# A nanobody against a MarR family protein from Actinomyces massiliensis

A tryptophan on one of the target's helices was the landmark of this site, offering a broad ring for packing and an indole NH for hydrogen bonding. The target was a MarR family protein from Actinomyces massiliensis, possibly just one domain of it, and the binder was a 125-residue nanobody. All structures and effects on binding described here are computed predictions, not measurements.

Target sequence: MTTAQFTAMAALANGERTQAEVAVAIAVDPRNIGATVKQLVAVGWVQTRRHPEDARARLLSLTPEGQAWWSALQPTLRTERERFFQALTPKELSTLEDLLGRLESFHAGGSTNARDVEELDI

Starting nanobody: QVQLVESGGGLVQTGGSLRLSCAASGRTSSIYYMGWFRQAPGKEREFVSSIIWSNGAAFYANSVKGRFTISRDNAKNTVYLQMNSLKAEDTAVYYCAAITNIYGTGPFPESVDYWGQGTQVTVSS

Backbone model:
Amino acid sequence: MTTAQFTAMAALANGERTQAEVAVAIAVDPRNIGATVKQLVAVGWVQTRRHPEDARARLLSLTPEGQAWWSALQPTLRTERERFFQALTPKELSTLEDLLGRLESFHAGGSTNARDVEELDI
Amino acid sequence: QVQLVESGGGLVQTGGSLRLSCAASGRTSSIYYMGWFRQAPGKEREFVSSIIWSNGAAFYANSVKGRFTISRDNAKNTVYLQMNSLKAEDTAVYYCAAITNIYGTGPFPESVDYWGQGTQVTVSS
Repeated sequence: MTTAQFTAMAALANGERTQAEVAVAIAVDPRNIGATVKQLVAVGWVQTRRHPEDARARLLSLTPEGQAWWSALQPTLRTERERFFQALTPKELSTLEDLLGRLESFHAGGSTNARDVEELDI
Repeated sequence: QVQLVESGGGLVQTGGSLRLSCAASGRTSSIYYMGWFRQAPGKEREFVSSIIWSNGAAFYANSVKGRFTISRDNAKNTVYLQMNSLKAEDTAVYYCAAITNIYGTGPFPESVDYWGQGTQVTVSS
């Protein structure tokens, strides 16, 4: 599964969204979202339907199979996040959080980089 | 590095059964998912089944649901594919697959990090 396919599944995990909303949520080129969705539909993990109020829009959701896969994966993702951070003591982790917060504040306070900080999903 | 060795392929009549095995060796602690793909002559390699290594959750292609069962033996670093009610369209080379990227699971062959050599399954009428 590509990063785009994985993050599209994550964006749909909490409910149905338009294809445009998914493209924004996963920060990909709108021209590439169609290929990603087509691949996920082809393997039976994502389904589409017409938007009831806008015939030009498509609503995306996880199929029962896609939802089952996503739910079964969650304990593994949590374990990997725990493993990633286990190299740090609680004090070291607290220090890291403080240092990252200082960098965020500095760049937000006068910086042109008002981007979302990439969340560590480990 | 991970090495995968398949066994258990062969010739069987329609309606028959086979059990494939795939033993993993090397850096097996890096494996998040194992599974099976197959390739018939002139066709692309297609997903058959996968299993989440840590908890045993299993997933199947629609064409094999109810007939094939994937299982694991963590002590032996081995996965199995029990294939029942075999049909002529199940004839293919079956490849064991290991995925060492936690985000790489699913029915996509491009996500596979390690392939076995393949084992031939032939279903005759």

Numbering is sequential along each chain and follows no antibody scheme. That tryptophan, W69, shared a helical stretch of the target with E65, A72, L73, T76, L77 and E80. The starting nanobody met this stretch with Y32 and Y33 of CDR1, I52, S54, N55 and F59 of CDR2, framework K65, and I102 and T105 of CDR3. The rest of CDR3 reached the target's M1, Q5, F6, V43 and W45. Each variant was compared with the parent sequence, meaning the best design up to that point.

## S111I

S111I, in CDR3, reduced predicted binding. The serine had hydrogen-bonded to the backbone of the target's M1, which an isoleucine side chain cannot do. The variant had no reliable pose, so the lost bond was only a plausible cause.

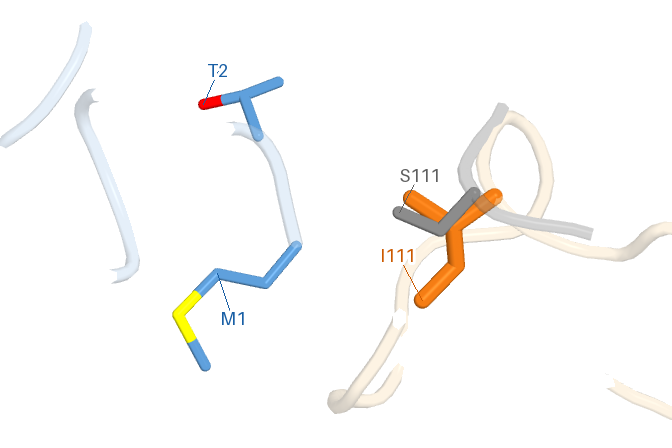
S111I beside target M1 and T2, with the old side chain gray, the new one orange and target residues blue. In every panel, a dashed line is a polar contact in that particular model; the discussion ignores those that don't recur across predictions.

## F59S + T105S

F59S + T105S was predicted to destabilize the complex. F59 in CDR2 had lain against the target's A68, W69 and A72, and T105 in CDR3 also touched W69. Two serines presumably left less nonpolar surface around that ring, but the pose was uncertain and neither substitution was tested alone.

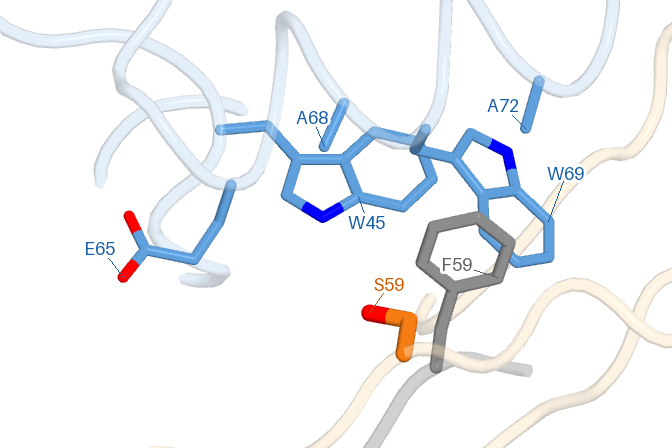
F59S with target W45, E65, A68, W69 and A72.

## F108Y

With F108Y, predicted binding was sharply reduced. This CDR3 phenylalanine had rested on the target's M1, Q5 and V43. Tyrosine adds only a hydroxyl, which may have lacked room or a partner, though the variant could not be placed well enough to tell.

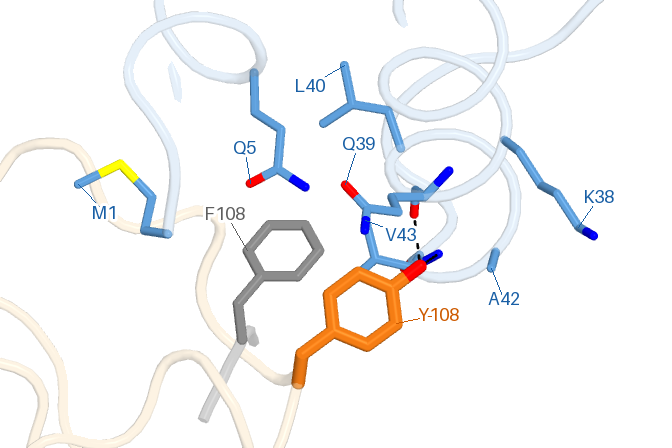
F108Y near target M1, Q5, Q39 and V43.

## F59L

F59L improved predicted binding and became the parent sequence. Leucine kept the contact with the target's W69 but gave up A68 and A72. Meanwhile the binder's I52 gained packing against W69 and L73, and T105 gained a hydrogen bond to W69. The smaller, still hydrophobic residue may have let its neighbors settle closer to the helix in this background.

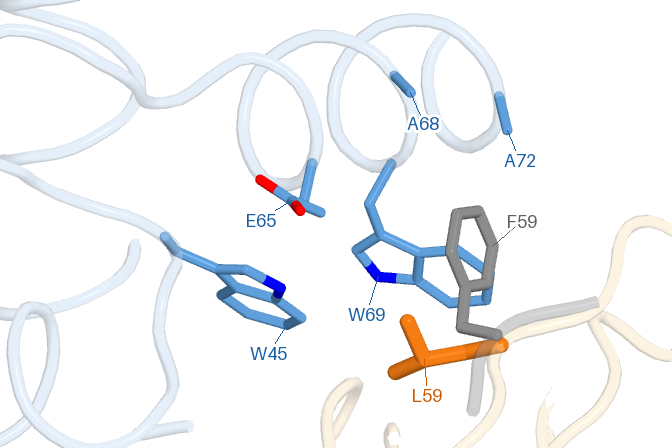
F59L with target A68, W69 and A72.

## F108K

F108K was far inferior by the score. In the new parent sequence, F108 lay against the target's M1 and V43, nonpolar partners with little to offer a charged amine. That mismatch may have contributed, but no dependable pose emerged.

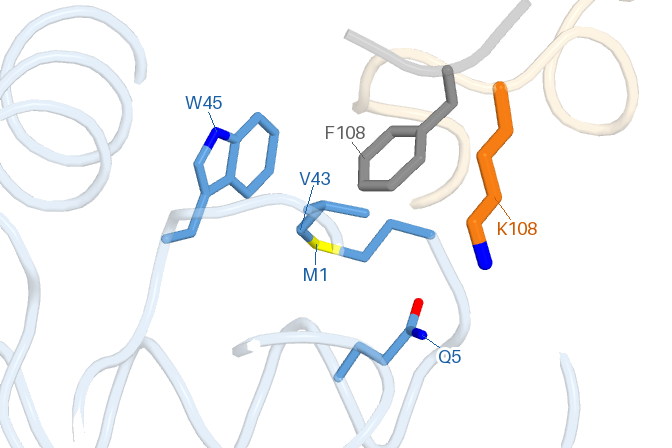
F108K near target M1, Q5, V43 and W45.

## Y32W + I52F

Y32W + I52F was predicted to destabilize the complex severely. Y32 in CDR1 had touched the target's T76 and hydrogen-bonded to E80, while I52 in CDR2 fitted against W69, A72 and L73. Tryptophan removed the tyrosine hydroxyl, and phenylalanine added bulk against the helix. Either could have been responsible, and the variant's position was unresolved.

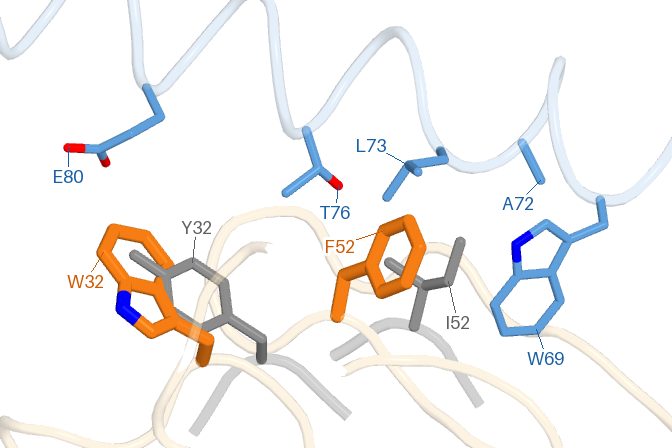
Y32W + I52F with target W69, A72, L73, T76 and E80.

## A57V + Y103D

A57V + Y103D lowered predicted binding. In CDR2, alanine had only grazed the target's W69 and A72, whereas valine packed against A72. In CDR3, aspartate still touched the target's F6, but the backbone hydrogen bond between Y103 and target M1 was gone. That loss, and a carboxylate set against an aromatic ring, may have outweighed the added packing, although the substitutions were not separated.

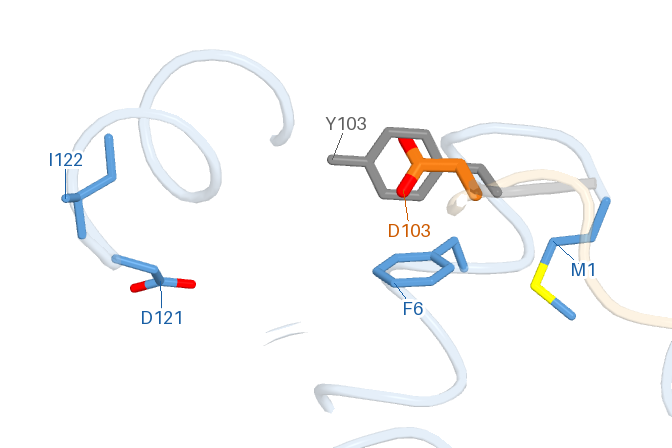
Y103D near target M1 and F6.

## G104I + G106W

Predicted binding fell steeply with G104I + G106W. Both CDR3 glycines had been in marginal contact with the target, G104 with M1 and G106 with W45 and W69. Such light contact need not mean spare room, and glycine also permits backbone angles that other residues resist. Crowding or a distorted loop could explain why no convincing pose was found.

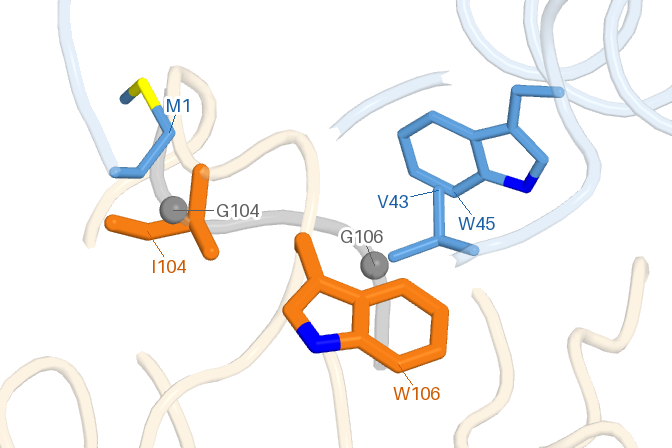
G104I + G106W with target M1, V43 and W45.

## G104F

G104F alone greatly reduced predicted binding. A ring replaced the glycine that had skimmed the target's M1, and the binder again could not be placed reliably. Bulk at position 104 was thus enough for a large penalty, perhaps because the loop needed glycine's size or flexibility.

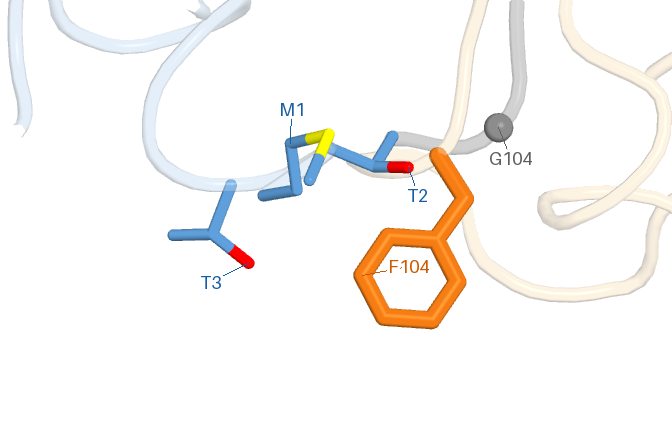
G104F beside target M1, T2 and T3.

## I52M + Y103L

I52M + Y103L was inferior by the score. I52 had packed against the target's W69, A72 and L73, and Y103 had paired its backbone with M1 while touching F6. Both replacements were hydrophobic, so the cost may have lain in shape: methionine is unbranched and flexible, and leucine lacks a flat ring. With an uncertain pose, neither could be singled out.

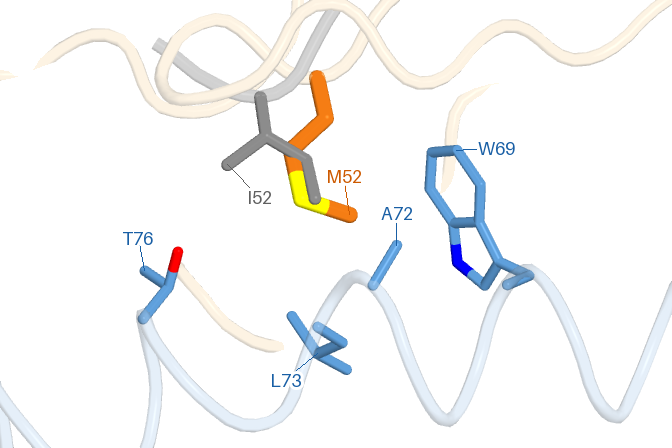
I52M with target W69, A72, L73 and T76.

## I102H

I102H was predicted to destabilize the complex strongly. This CDR3 isoleucine had lain across the target's T76, L77 and E80. Histidine might seem a good partner for the glutamate, but a polar, planar ring probably replaced the aliphatic packing poorly. The model gave no trustworthy pose to check this against.

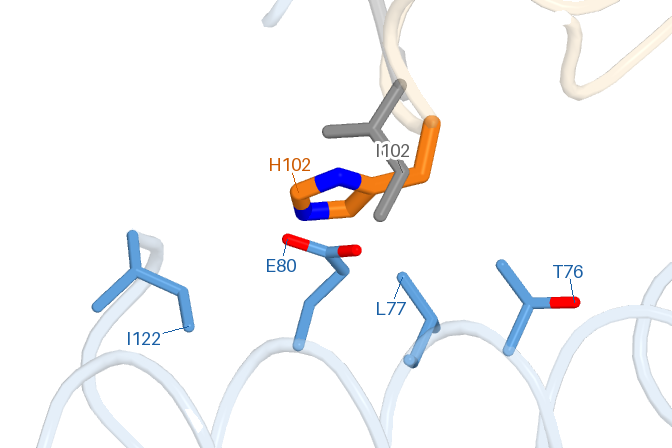
I102H near target T76, L77 and E80.

## I52L + I102H

I52L + I102H also left predicted binding greatly reduced, with no settled pose. The substitutions altered the binder's packing on the target's W69, A72 and L73 and on T76, L77 and E80, respectively. Since I102H had been very costly alone, this said little about leucine at 52, except that it did not rescue the histidine.

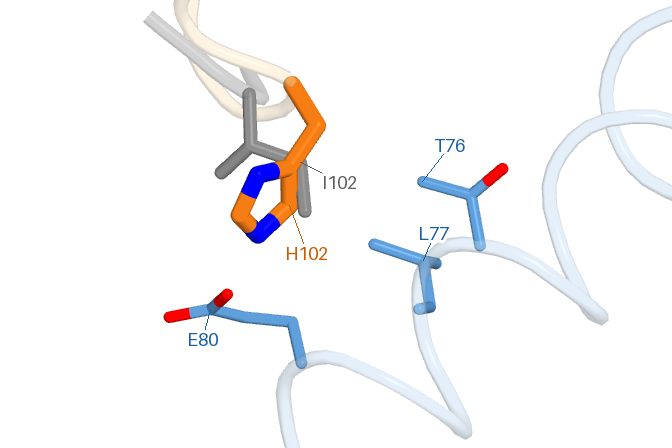
I102H, from the double variant, with target T76, L77 and E80.

## I52Y

I52Y proved far inferior by the score. A long aromatic side chain replaced the compact isoleucine against the target's W69, A72 and L73, and the pose became unreliable. As with the earlier variant carrying I52F, the ring may have been too large to let CDR2 approach the helix.

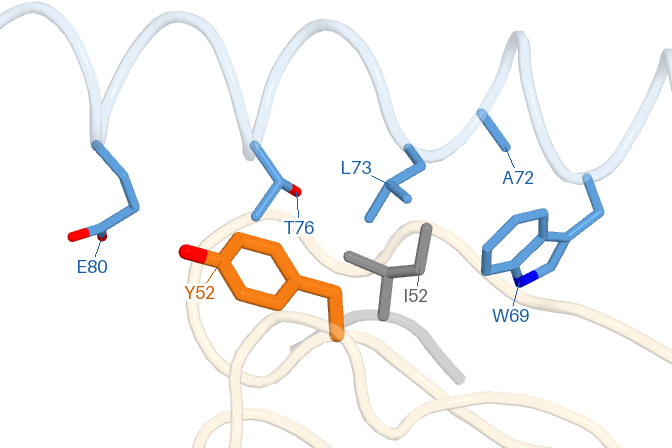
I52Y with target W69, A72, L73 and T76.

## F108D

F108D reduced predicted binding, though less severely than lysine had. Aspartate lost the phenylalanine's packing on the target's M1 and V43 and made no lasting contact of its own. Elsewhere, the binder's Y33 reached W69 and its F47 reached V43, perhaps compensating in part. All the replacements at 108 were more polar than phenylalanine, suggesting a preference for a nonpolar ring, but the contacts did not explain why aspartate cost least.

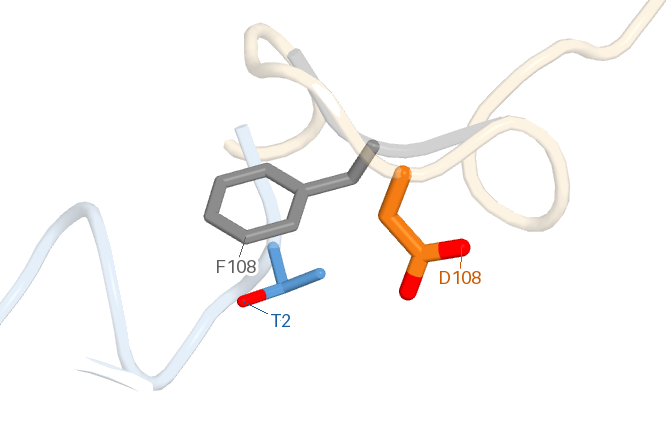
F108D near target T2, with the old binder laid onto the new pose.

## T105L + P107V

T105L + P107V was predicted to stabilize the complex and became the parent sequence. T105 had packed against and hydrogen-bonded to the target's W69, and had paired its backbone with M1. Leucine instead reached the target's Q5, F6 and W45, while its backbone hydrogen-bonded to W69. V107 covered the target's V43 and W45, as proline had.

Elsewhere in the binder, Y33 gained contact with W69, I102 with L73, and N101 a hydrogen bond to the M1 backbone, while F108 lost M1. Leucine plausibly filled an aromatic-lined space that threonine could not, but removing proline may also have let the loop adjust, so the credit belonged to the pair.

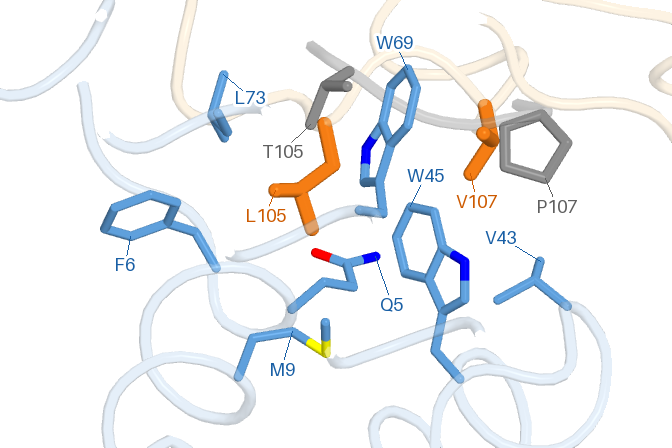
T105L + P107V with target Q5, F6, V43, W45 and W69.

## L59F

L59F, restoring the original residue, improved predicted binding and was carried forward. By now L59 touched the target's W45 as well as W69. Phenylalanine kept both and added E65, and the binder's Y32 regained packing on E80. The ring thus had partly different neighbors than at the start, when it lay on A68, W69 and A72. The altered CDR3 had presumably shifted the fit enough to reverse the preference at 59.

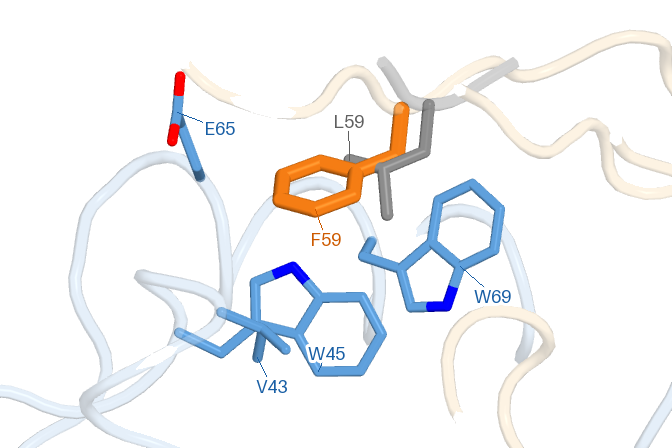
L59F with target V43, W45, E65 and W69.

## I52N

With I52N, predicted binding dropped sharply. Asparagine made a hydrogen bond to the target's T76 but lost the isoleucine's packing on W69, A72 and L73. One polar contact was apparently poor payment for uncovering that hydrophobic patch.

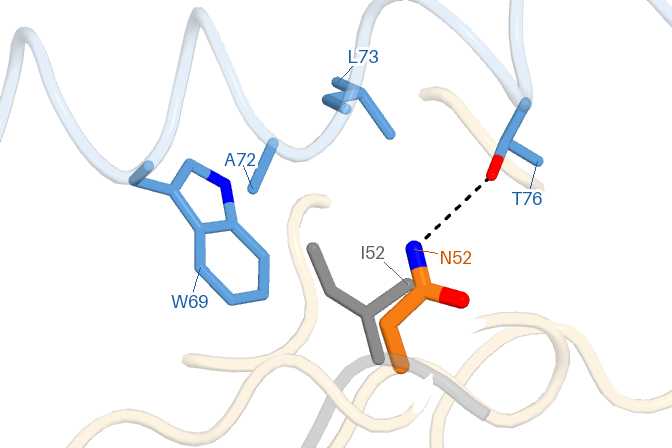
I52N with target W69, A72, L73 and T76.

## The final design

The best design was the L59F variant, far superior to the start by the score and with a confidently predicted interface. Because position 59 had returned to phenylalanine, it differed from the start only by T105L + P107V.

Final nanobody: QVQLVESGGGLVQTGGSLRLSCAASGRTSSIYYMGWFRQAPGKEREFVSSIIWSNGAAFYANSVKGRFTISRDNAKNTVYLQMNSLKAEDTAVYYCAAITNIYGLGVFPESVDYWGQGTQVTVSS

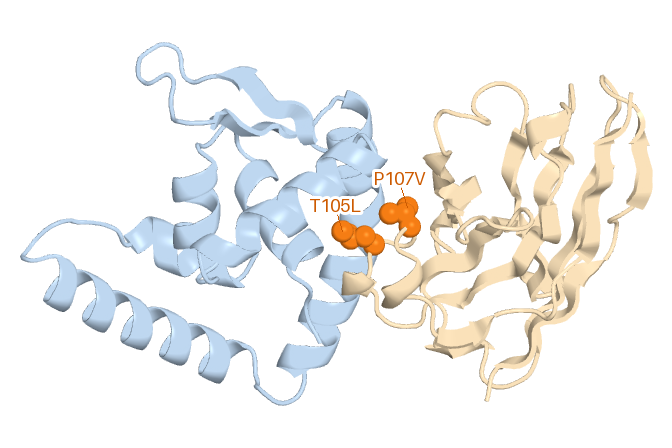
The final complex, with the target pale blue, the binder pale orange and side chains that differ from the start as orange spheres.

## What this target wants from a binder

The predictions favored close-fitting hydrophobic cover around the target's W69. On the binder, that meant isoleucine at 52 against W69, A72 and L73, Y33 alongside, and isoleucine at 102 against L73, T76 and L77. Position 59 favored a sizable hydrophobic residue, leucine with the original CDR3 and phenylalanine with the final one, so a substitution there is worth revisiting when nearby loops change.

In CDR3, the favored combination put L105 against the target's Q5, F6 and W45, V107 against V43 and W45, and F108 against Q5, Q39 and V43. Y103 covered the target's N-terminal residues, F6 and L77, although it was never changed alone.

Polar contacts accompanied this packing: binder Y32 to target E80, S54 to T76, N55 to the A72 backbone, N101 to the M1 backbone, E110 to Q39, and a salt bridge from K65 to E65. These were features of the final model, largely untested individually.

The predictions argued against aromatic or polar residues at 52, histidine at 102, added polarity or charge at 108, isoleucine in place of S111, and bulk at G104, with G106 tested only in a pair. They favored nonpolar side chains shaped to the available space, with the CDR3 glycines left in place.